The target was a putative thioesterase from Mycobacteriales.

Target sequence: MAEKSVVHTHRIPVRWSDFDMYRHMMNANYIELAQEARFAFAKDYFWSQDADFASVVRHLDVDFRYPLIWNGNHTVTVESQVTRVGNTSFTVYQEVKDTQGTVTCVIECVQVVVNEATQLPRPLTDKEKDILLNTAAVTVDE

Starting nanobody, numbered sequentially: EVQVVESGGGLVQPGGSLRLSCAASGFTFSDVLYYLAWYRQAPGNQHERVAIITSDGVTVYRDSVKGRFTISRDNAKNTGYLQMNSLKSEDTAVYYCATWVHRKGKAGFLVNYWGQGTQVTVSS

The predicted pose of the binder on its target:
Amino acid sequence: MAEKSVVHTHRIPVRWSDFDMYRHMMNANYIELAQEARFAFAKDYFWSQDADFASVVRHLDVDFRYPLIWNGNHTVTVESQVTRVGNTSFTVYQEVKDTQGTVTCVIECVQVVVNEATQLPRPLTDKEKDILLNTAAVTVDE
Amino acid sequence: EVQVVESGGGLVQPGGSLRLSCAASGFTFSDVLYYLAWYRQAPGNQHERVAIITSDGVTVYRDSVKGRFTISRDNAKNTGYLQMNSLKSEDTAVYYCATWVHRKGKAGFLVNYWGQGTQVTVSS
């Protein structure tokens, strides 16, 4: 039985100014990296199929596991996966990884889907639920 | 060891009903299971998702089975179900249960486990 999962991967170049005087990534910048990865996720899975999809962050849980260290030529990897789908909301679980693959920060982001014009919460459509659940991309091994 | 085992398949006439079961061991639905889905594969075809249910009660069905199939889960029995009514010859396939679970309790990325499948044959 083969183990398969759908995890979105986004690589982000970082600048020395994202780091403090001890060469550690500043805490707020992990949140910005995670946000950029969620935009890339939306572009890759939603906006190519539904230009009207819009969401706002309702809750962010951030766990700083290990310092991300500046070493002069940095690209950070953010892995993202939808891990919960509700009626008007969904949760994206994210890990920020350094160049060695170490999980430096874990983010859990709850987003609420909104009507873009009114900014009011709305239910997810069946198509949007299907995209978020993205189980159609998993192939059963034969 | 994690196992997912389907049962309840068989031969049935058009218009008949079957109930498939998906029993899991090595993990507990209420603790770690988030997504449970049924897939099917007919000879010569790719796997297709038939239905999915989340721990929040969200369901999605393939259009061709809406109104005829009902997915459910029973956390106390660590078992998922697919109730298949009004069966048609085109429903003939091997049906697979797939589960997505949190590897480290209720946090972390989801990892999937599949069963080996159960044959459903609808023939006149």

All structures and outcomes here were computed, not measured in an experiment.

The first trial looked at two substitutions in the binder's CDR3 loop, Trp100 to His and His102 to Tyr. In the starting design, Trp100 rested against the target's Val138, and His102 against its Thr83. The predicted call was much weaker binding, so the starting design remained the running best.

The variant had no reliable placement on the target, which left its new contacts unknown. Histidine is smaller and more polar than tryptophan and may have covered the valine less well, while tyrosine needs more room than histidine. Either change could have been responsible.

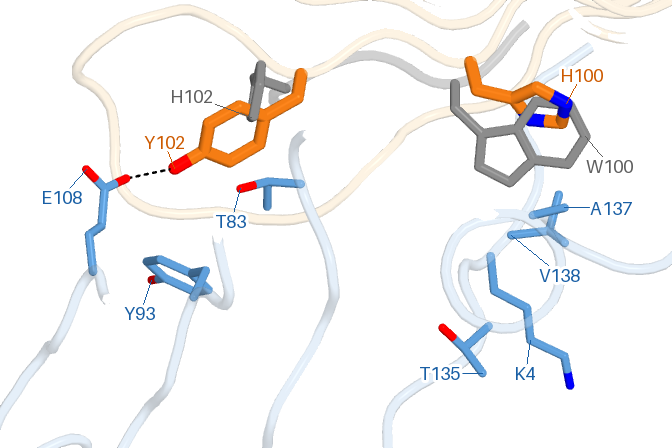
Trp100 to His and His102 to Tyr, with old side chains in gray, new ones in orange, and target residues including Thr83 and Val138 in blue. Dashes in these pictures mark polar contacts in a single prediction; the discussion ignores those that don't recur across predictions.

Next came Val60 to Gln, Phe109 to Asn and Asn112 to Tyr. The binder's Val60, in CDR2, lay against Lys129 on a target helix. In CDR3, Phe109 sat in a target patch formed by Val7, Glu79, Ser80, Gln81, Tyr93 and Glu95, while Asn112 touched the target's Lys4 and hydrogen-bonded to its backbone. Together, the substitutions badly hurt predicted binding.

No dependable complex emerged. Replacing a broad phenyl ring with a small amide plausibly left much of that patch uncovered, although the other substitutions may have contributed.

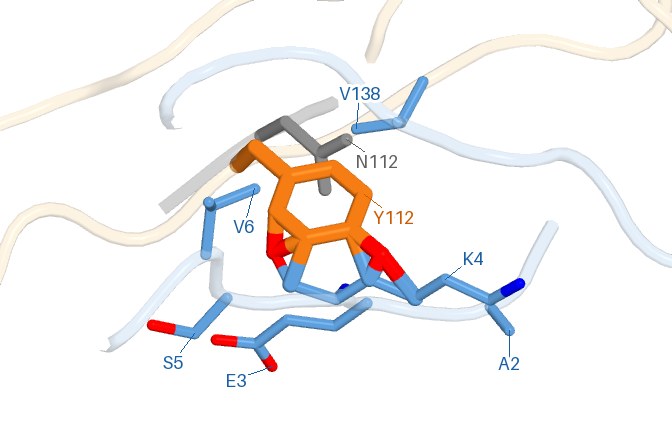
Asn112 to Tyr, shown with the target's Ala2 through Val6 and Val138.

The third trial combined Thr54 to Trp in CDR2 with Gly108 to Trp and Val111 to Ala in CDR3. Thr54 had contacted the target's Leu133, Gly108 had grazed its Thr83 and Tyr93, and Val111 had leaned on its Glu3. Relative to the running best, this variant was expected to bind far worse.

Its position was too uncertain to assign contacts. Putting tryptophans where small residues faced the target may have crowded the interface. Glycine also permits backbone shapes that other residues resist, so losing it could have altered the loop.

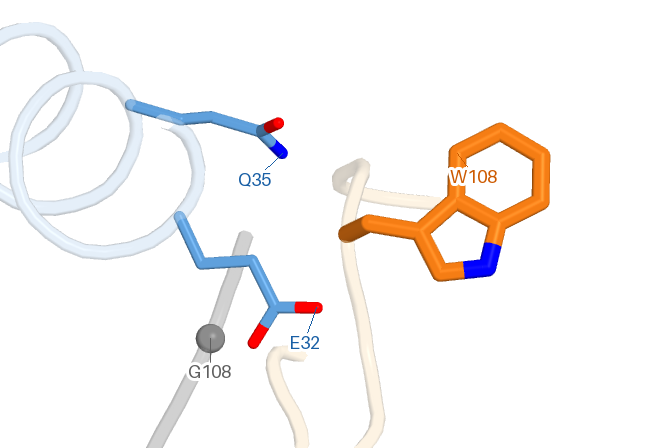
Gly108 to Trp, with the old binder overlaid on the new pose and the target's Glu32 and Gln35 drawn.

The fourth trial paired Val60 to Asp with Phe109 to Met. These changed the binder valine beside the target's Lys129 and the binder ring in the patch around its Gln81 and Tyr93. The prediction was a large reduction in binding.

An aspartate near a lysine might suggest a salt bridge, but there was no trustworthy structure to show one. Methionine is hydrophobic but flexible, and may have been a poor substitute for a flat ring. The trial could not separate the two effects.

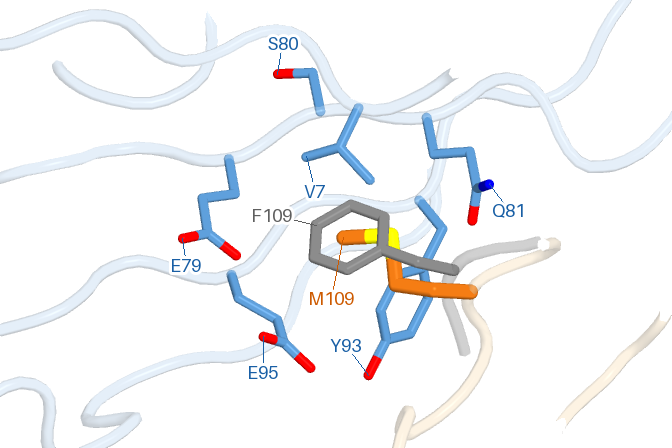
Phe109 to Met among the target's Val7, Glu79, Ser80, Gln81, Tyr93 and Glu95.

The next substitutions were Asp56 to Glu, Leu110 to Ser and Val111 to His. Asp56, in CDR2, had formed a salt bridge with the target's Arg84. In CDR3, Leu110 had nestled against the target's Gln81 and Thr83 and used its own backbone to hydrogen-bond to Gln81, while Val111 had touched the target's Glu3. The combination hurt modelled binding.

The new side chains could not be placed with confidence. Glutamate keeps the negative charge but carries it farther out, and serine gives up most of leucine's nonpolar surface. Either could have loosened the fit, as could the histidine.

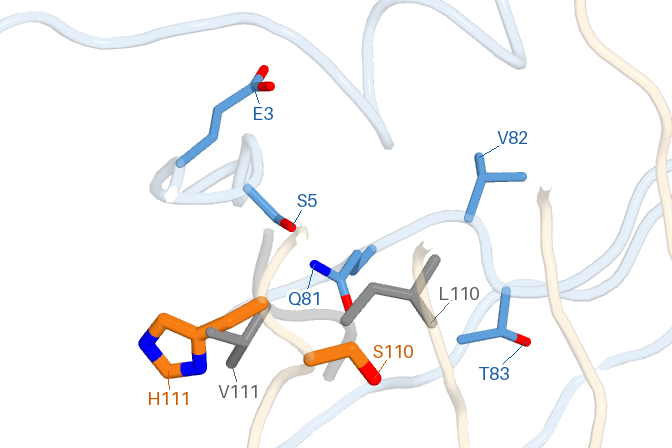
Leu110 to Ser and Val111 to His, with the target's Glu3, Ser5, Gln81, Val82 and Thr83.

The sixth trial made a single substitution, Phe109 to Leu, at the CDR3 position that reached the target's Val7 and the strand residues around Gln81 and Tyr93. Compared with the running best, still the starting design, it was predicted to bind much more weakly.

No convincing binding arrangement was found, and here the loss could be traced to one position. Leucine is comfortably hydrophobic, so greasiness alone apparently was not enough. The likely explanation is shape: a broad, rigid ring can lie across several side chains, including the carbon portions of polar ones, in a way that a shorter, branched group cannot.

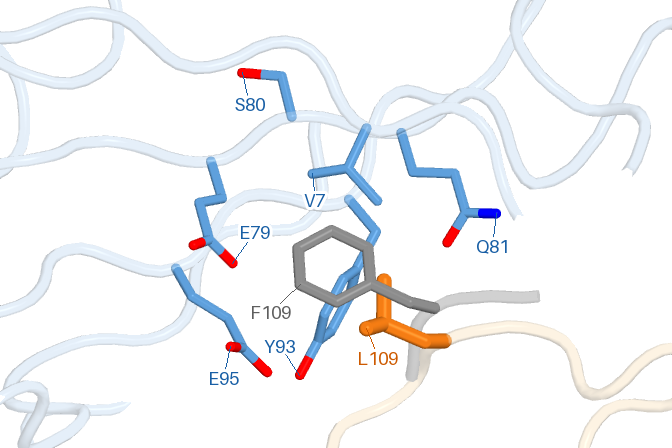
Phe109 to Leu, with target residues including Val7, Gln81 and Tyr93.

The seventh trial looked next door, at Leu110 to Val alone. This binder leucine had lain against Gln81 and Thr83 on a target strand, with its backbone hydrogen-bonded to Gln81. The computed call was sharply reduced binding.

The variant did not settle into a credible pose. Valine is shorter than leucine and branches right beside the backbone, so it may have fallen short of the target side chains or disturbed the hydrogen bond. A swap that looks conservative in a sequence can matter a great deal at a close contact.

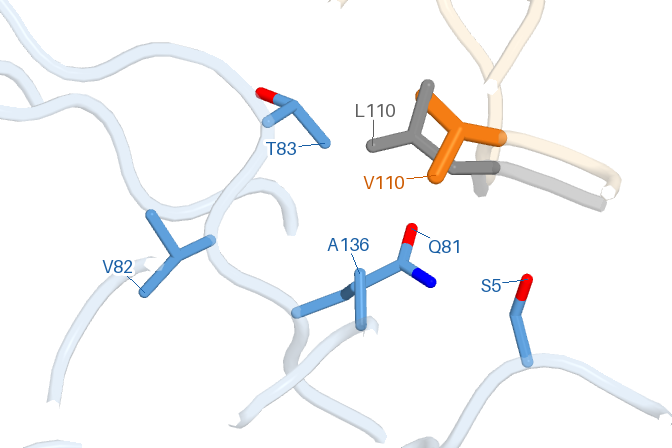
Leu110 to Val, shown with the target's Ser5, Gln81, Val82, Thr83 and Ala136.

Then came Ile52 to Val and Asp56 to Tyr in CDR2, along with Phe109 to Ser in CDR3. Ile52 had touched the target's Leu133, Asp56 had paired with its Arg84, and Phe109 had covered the patch around its Tyr93. In the prediction, these hurt binding severely.

The resulting interface was too uncertain to read. Each substitution removed something potentially useful: a methyl group beside a leucine, a negative charge beside an arginine, and the aromatic ring. Given the result with leucine at 109, losing the ring may have been enough.

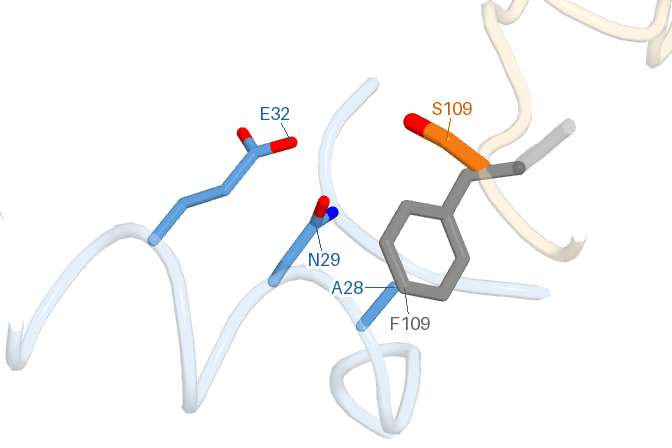
Phe109 to Ser, with the old binder superimposed on the new pose and the target's Ala28, Asn29 and Glu32 drawn.

The ninth trial made two CDR3 substitutions, Lys106 to Arg and Asn112 to Gln. Lys106 had no lasting contact with the target, whereas Asn112 lay against the target's Lys4 and hydrogen-bonded to its backbone. Relative to the running best, the pair was expected to bind better, and both substitutions were carried forward.

Arg106 also made no steady contact. Gln112 gave up the hydrogen bond and lightly brushed both ends of the target chain, at Ala2 through Lys4 and Ala137 through Thr139. Elsewhere, the binder's Tyr35 gained contact with the target's Ala136, while binder residues His47 and Trp100 lost theirs with Val140 and Val138, respectively. The interface may have resettled a little, but these contacts did not clearly explain the gain or say which substitution produced it.

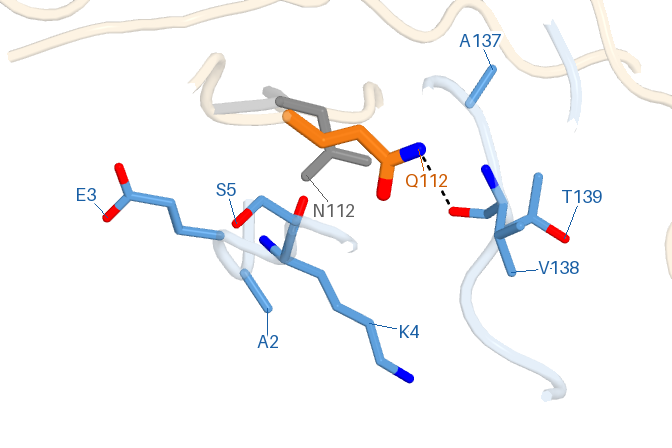
Asn112 to Gln, with the target's Ala2 through Ser5 and Ala137 through Thr139.

On that new running best, the tenth trial examined Tyr35 to Leu, Gly108 to Pro and Phe109 to Leu. Tyr35, in CDR1, had hydrogen-bonded to the target backbone at Val82 and Arg84 and rested on Leu133 and Ala136. In CDR3, Gly108 had skimmed the target's Thr83 and Tyr93, next to Phe109 in its usual patch. The predicted call was a steep drop in binding.

No reliable contacts could be assigned. Leucine cannot make tyrosine's side-chain hydrogen bonds, and proline restricts a backbone that glycine leaves free. However, Phe109 to Leu had already been damaging alone, so the cost of the other two remained unknown.

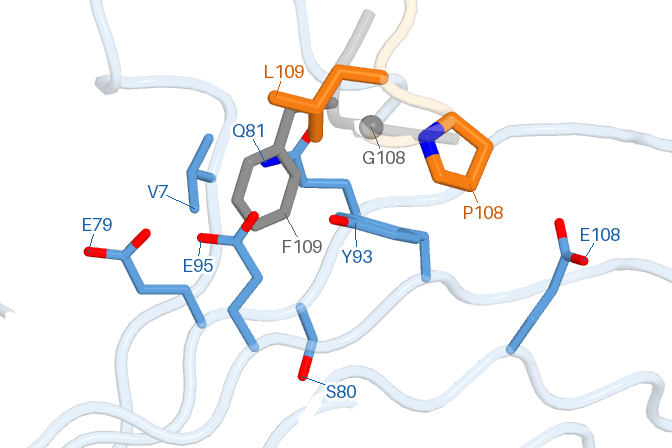
Phe109 to Leu and Gly108 to Pro, with target residues including Gln81, Tyr93 and Glu108.

The next trial joined Asp31 to Glu, in CDR1, with Gly108 to Pro and Phe109 to Leu. The binder's Asp31 had no regular partner on the target. Gly108 lay lightly against the target's Thr83 and Tyr93, and Phe109 covered the adjoining strand surface. This set greatly hurt computed binding.

The binder again lacked a well-defined position. Lengthening an acidic side chain that made no steady contact apparently could not offset the CDR3 changes, among which the missing ring was the likeliest problem.

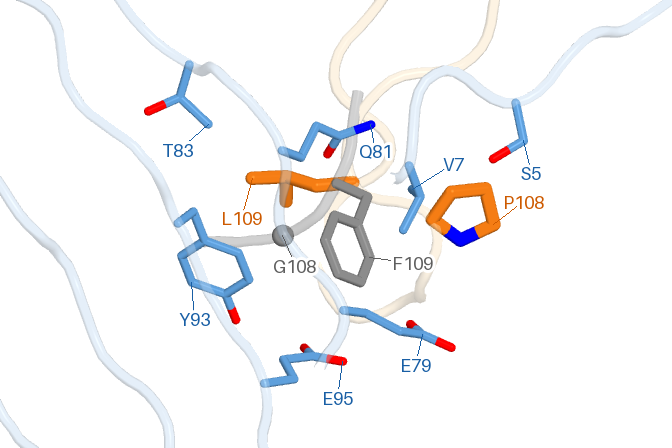
Phe109 to Leu and Gly108 to Pro, with target residues including Ser5, Val7, Thr83 and Tyr93.

The twelfth trial stayed within CDR3, with Arg103 to Asp, Phe109 to Leu and Gln112 to Thr. Arg103 had made no consistent contact, Phe109 had occupied the patch around the target's Tyr93, and Gln112 had brushed the target's two terminal stretches. Against the running best, the variant was predicted to bind far worse.

There was no dependable pose to inspect. Leucine at 109 could account for the result, although turning a positive charge negative in a loop that faced several target glutamates may also have been unhelpful.

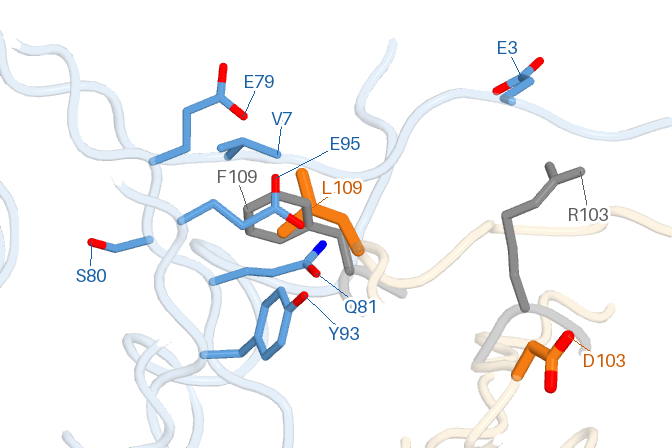
Phe109 to Leu and Arg103 to Asp, with target residues including Glu3, Glu79, Tyr93 and Glu95.

The thirteenth trial looked at Tyr35 to Asp and Phe109 to Tyr. The binder's Tyr35 had bridged the target's backbone at Val82 and Arg84 and its side chains Leu133 and Ala136, while Phe109 had sat among target residues including Val7, Glu79 and Tyr93. The call from the prediction was much poorer binding.

The new contacts were uncertain. Aspartate at 35 would put a short, charged group beside nonpolar residues and probably lose the hydrogen bonds. Tyrosine at 109 kept the ring but added a hydroxyl that may not have fitted. Because the two came together, the trial did not establish whether tyrosine alone would be tolerated.

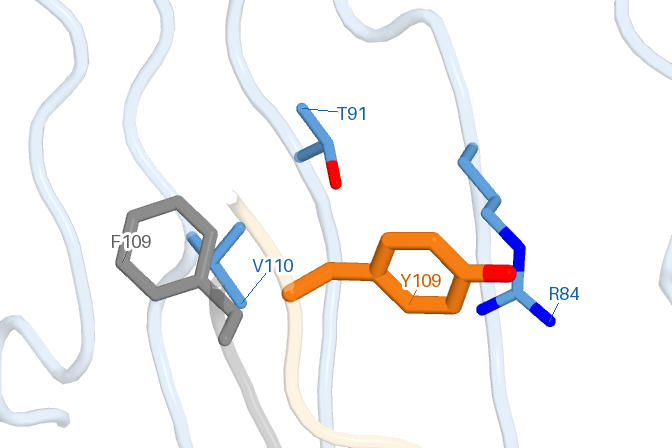
Phe109 to Tyr, with the old binder laid over the new pose and the target's Arg84, Thr91 and Val110 drawn.

Next up was Val111 to Lys on its own. In the running best, this CDR3 valine made only glancing contact with the target's Glu3 and Ser5. The substitution helped predicted binding a great deal and was carried forward.

Lys111 itself had no persistent target contact. The gains appeared in CDR1, where Leu33 now lay against the target's Arg84 and Tyr35 added a hydrogen bond to the backbone of its Thr83. Lysine may have suited an exposed position better than valine, or been drawn loosely toward acidic target residues such as Glu3. The improvement belonged to this substitution, but the contacts did not reveal a direct mechanism.

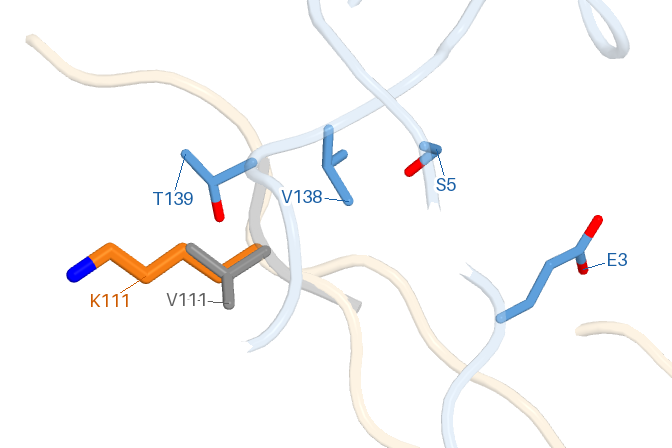
Val111 to Lys, shown with the target's Glu3, Ser5, Val138 and Thr139.

The fifteenth trial combined Leu33 to Phe in CDR1 with His102 to Gln and Arg106 to Lys in CDR3, which restored the starting residue at 106. Leu33 had rested on the target's Arg84, while neither His102 nor Arg106 held a steady contact by this point. Relative to the running best, the variant was expected to bind better, and all three substitutions were kept.

Phe33 stayed against Arg84, Gln102 grazed the target's Thr83 and Glu108, and Lys106 had no steady partner. The binder also gained contacts from Tyr35 to the target's Val85 and from Asp56 to its Gly86, plus a hydrogen bond from framework Gln46 to its Asp141. It lost Tyr35's hydrogen bond to the target's Thr83, Gly108's backbone hydrogen bond to its Tyr93, and Phe109's contact with its Ser80. An aromatic ring can stack favorably on arginine's flat, charged end, which offered one possible explanation, but no substitution here was tested alone.

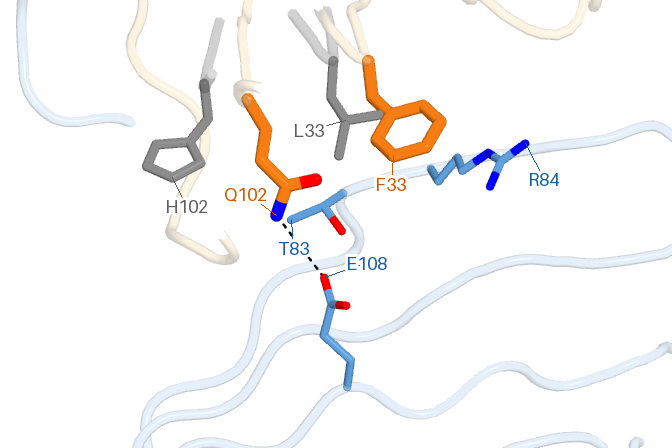
Leu33 to Phe and His102 to Gln, with the target's Thr83, Arg84 and Glu108.

That variant was the best of the series, with a confidently modelled interface and far better predicted binding than the start. It differed from the starting design by Leu33 to Phe, His102 to Gln, Val111 to Lys and Asn112 to Gln.

Final sequence: EVQVVESGGGLVQPGGSLRLSCAASGFTFSDVFYYLAWYRQAPGNQHERVAIITSDGVTVYRDSVKGRFTISRDNAKNTGYLQMNSLKSEDTAVYYCATWVQRKGKAGFLKQYWGQGTQVTVSS

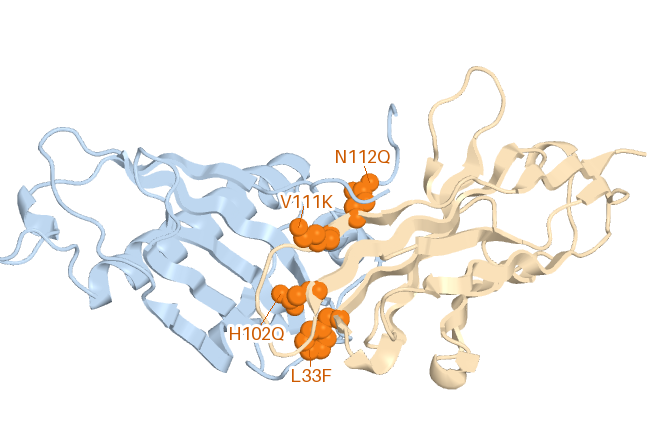
The whole final complex, with the target in pale blue, the binder in pale orange, and side chains that differ from the start as orange spheres.

For this target, the predictions favored a CDR3 that fitted closely against the strands around Gln81, Thr83 and Tyr93. The clearest preferences were for phenylalanine's flat ring at binder position 109 and leucine's reach at 110. Lysine was strongly preferred to valine at 111. Phenylalanine at 33 and glutamine at 102 and 112 belonged to favorable combinations, though their individual contributions were unresolved.

In the final model, the binder's Tyr35 and Trp100 supplied aromatic side chains that both covered the target and hydrogen-bonded to its backbone. Nonpolar Ile52, Val58 and Val60 met the target helix at Leu133 and Lys129. The binder's Asp56, Arg49 and Lys66 formed salt bridges with the target's Arg84, Asp130 and Asp126, respectively, and framework residues including Tyr39, His47 and Trp114 held the target's tail around Val140. These roles were read from the structure, and none was tested by a lone substitution.

The predictions argued most directly against shrinking binder positions 109 or 110, even to another hydrophobic residue. With less certainty, since the changes came in groups, they also disfavored replacing Tyr35, Asp56 or Trp100, making position 60 polar, and putting tryptophan at 54 or a bulky or rigid residue at 108.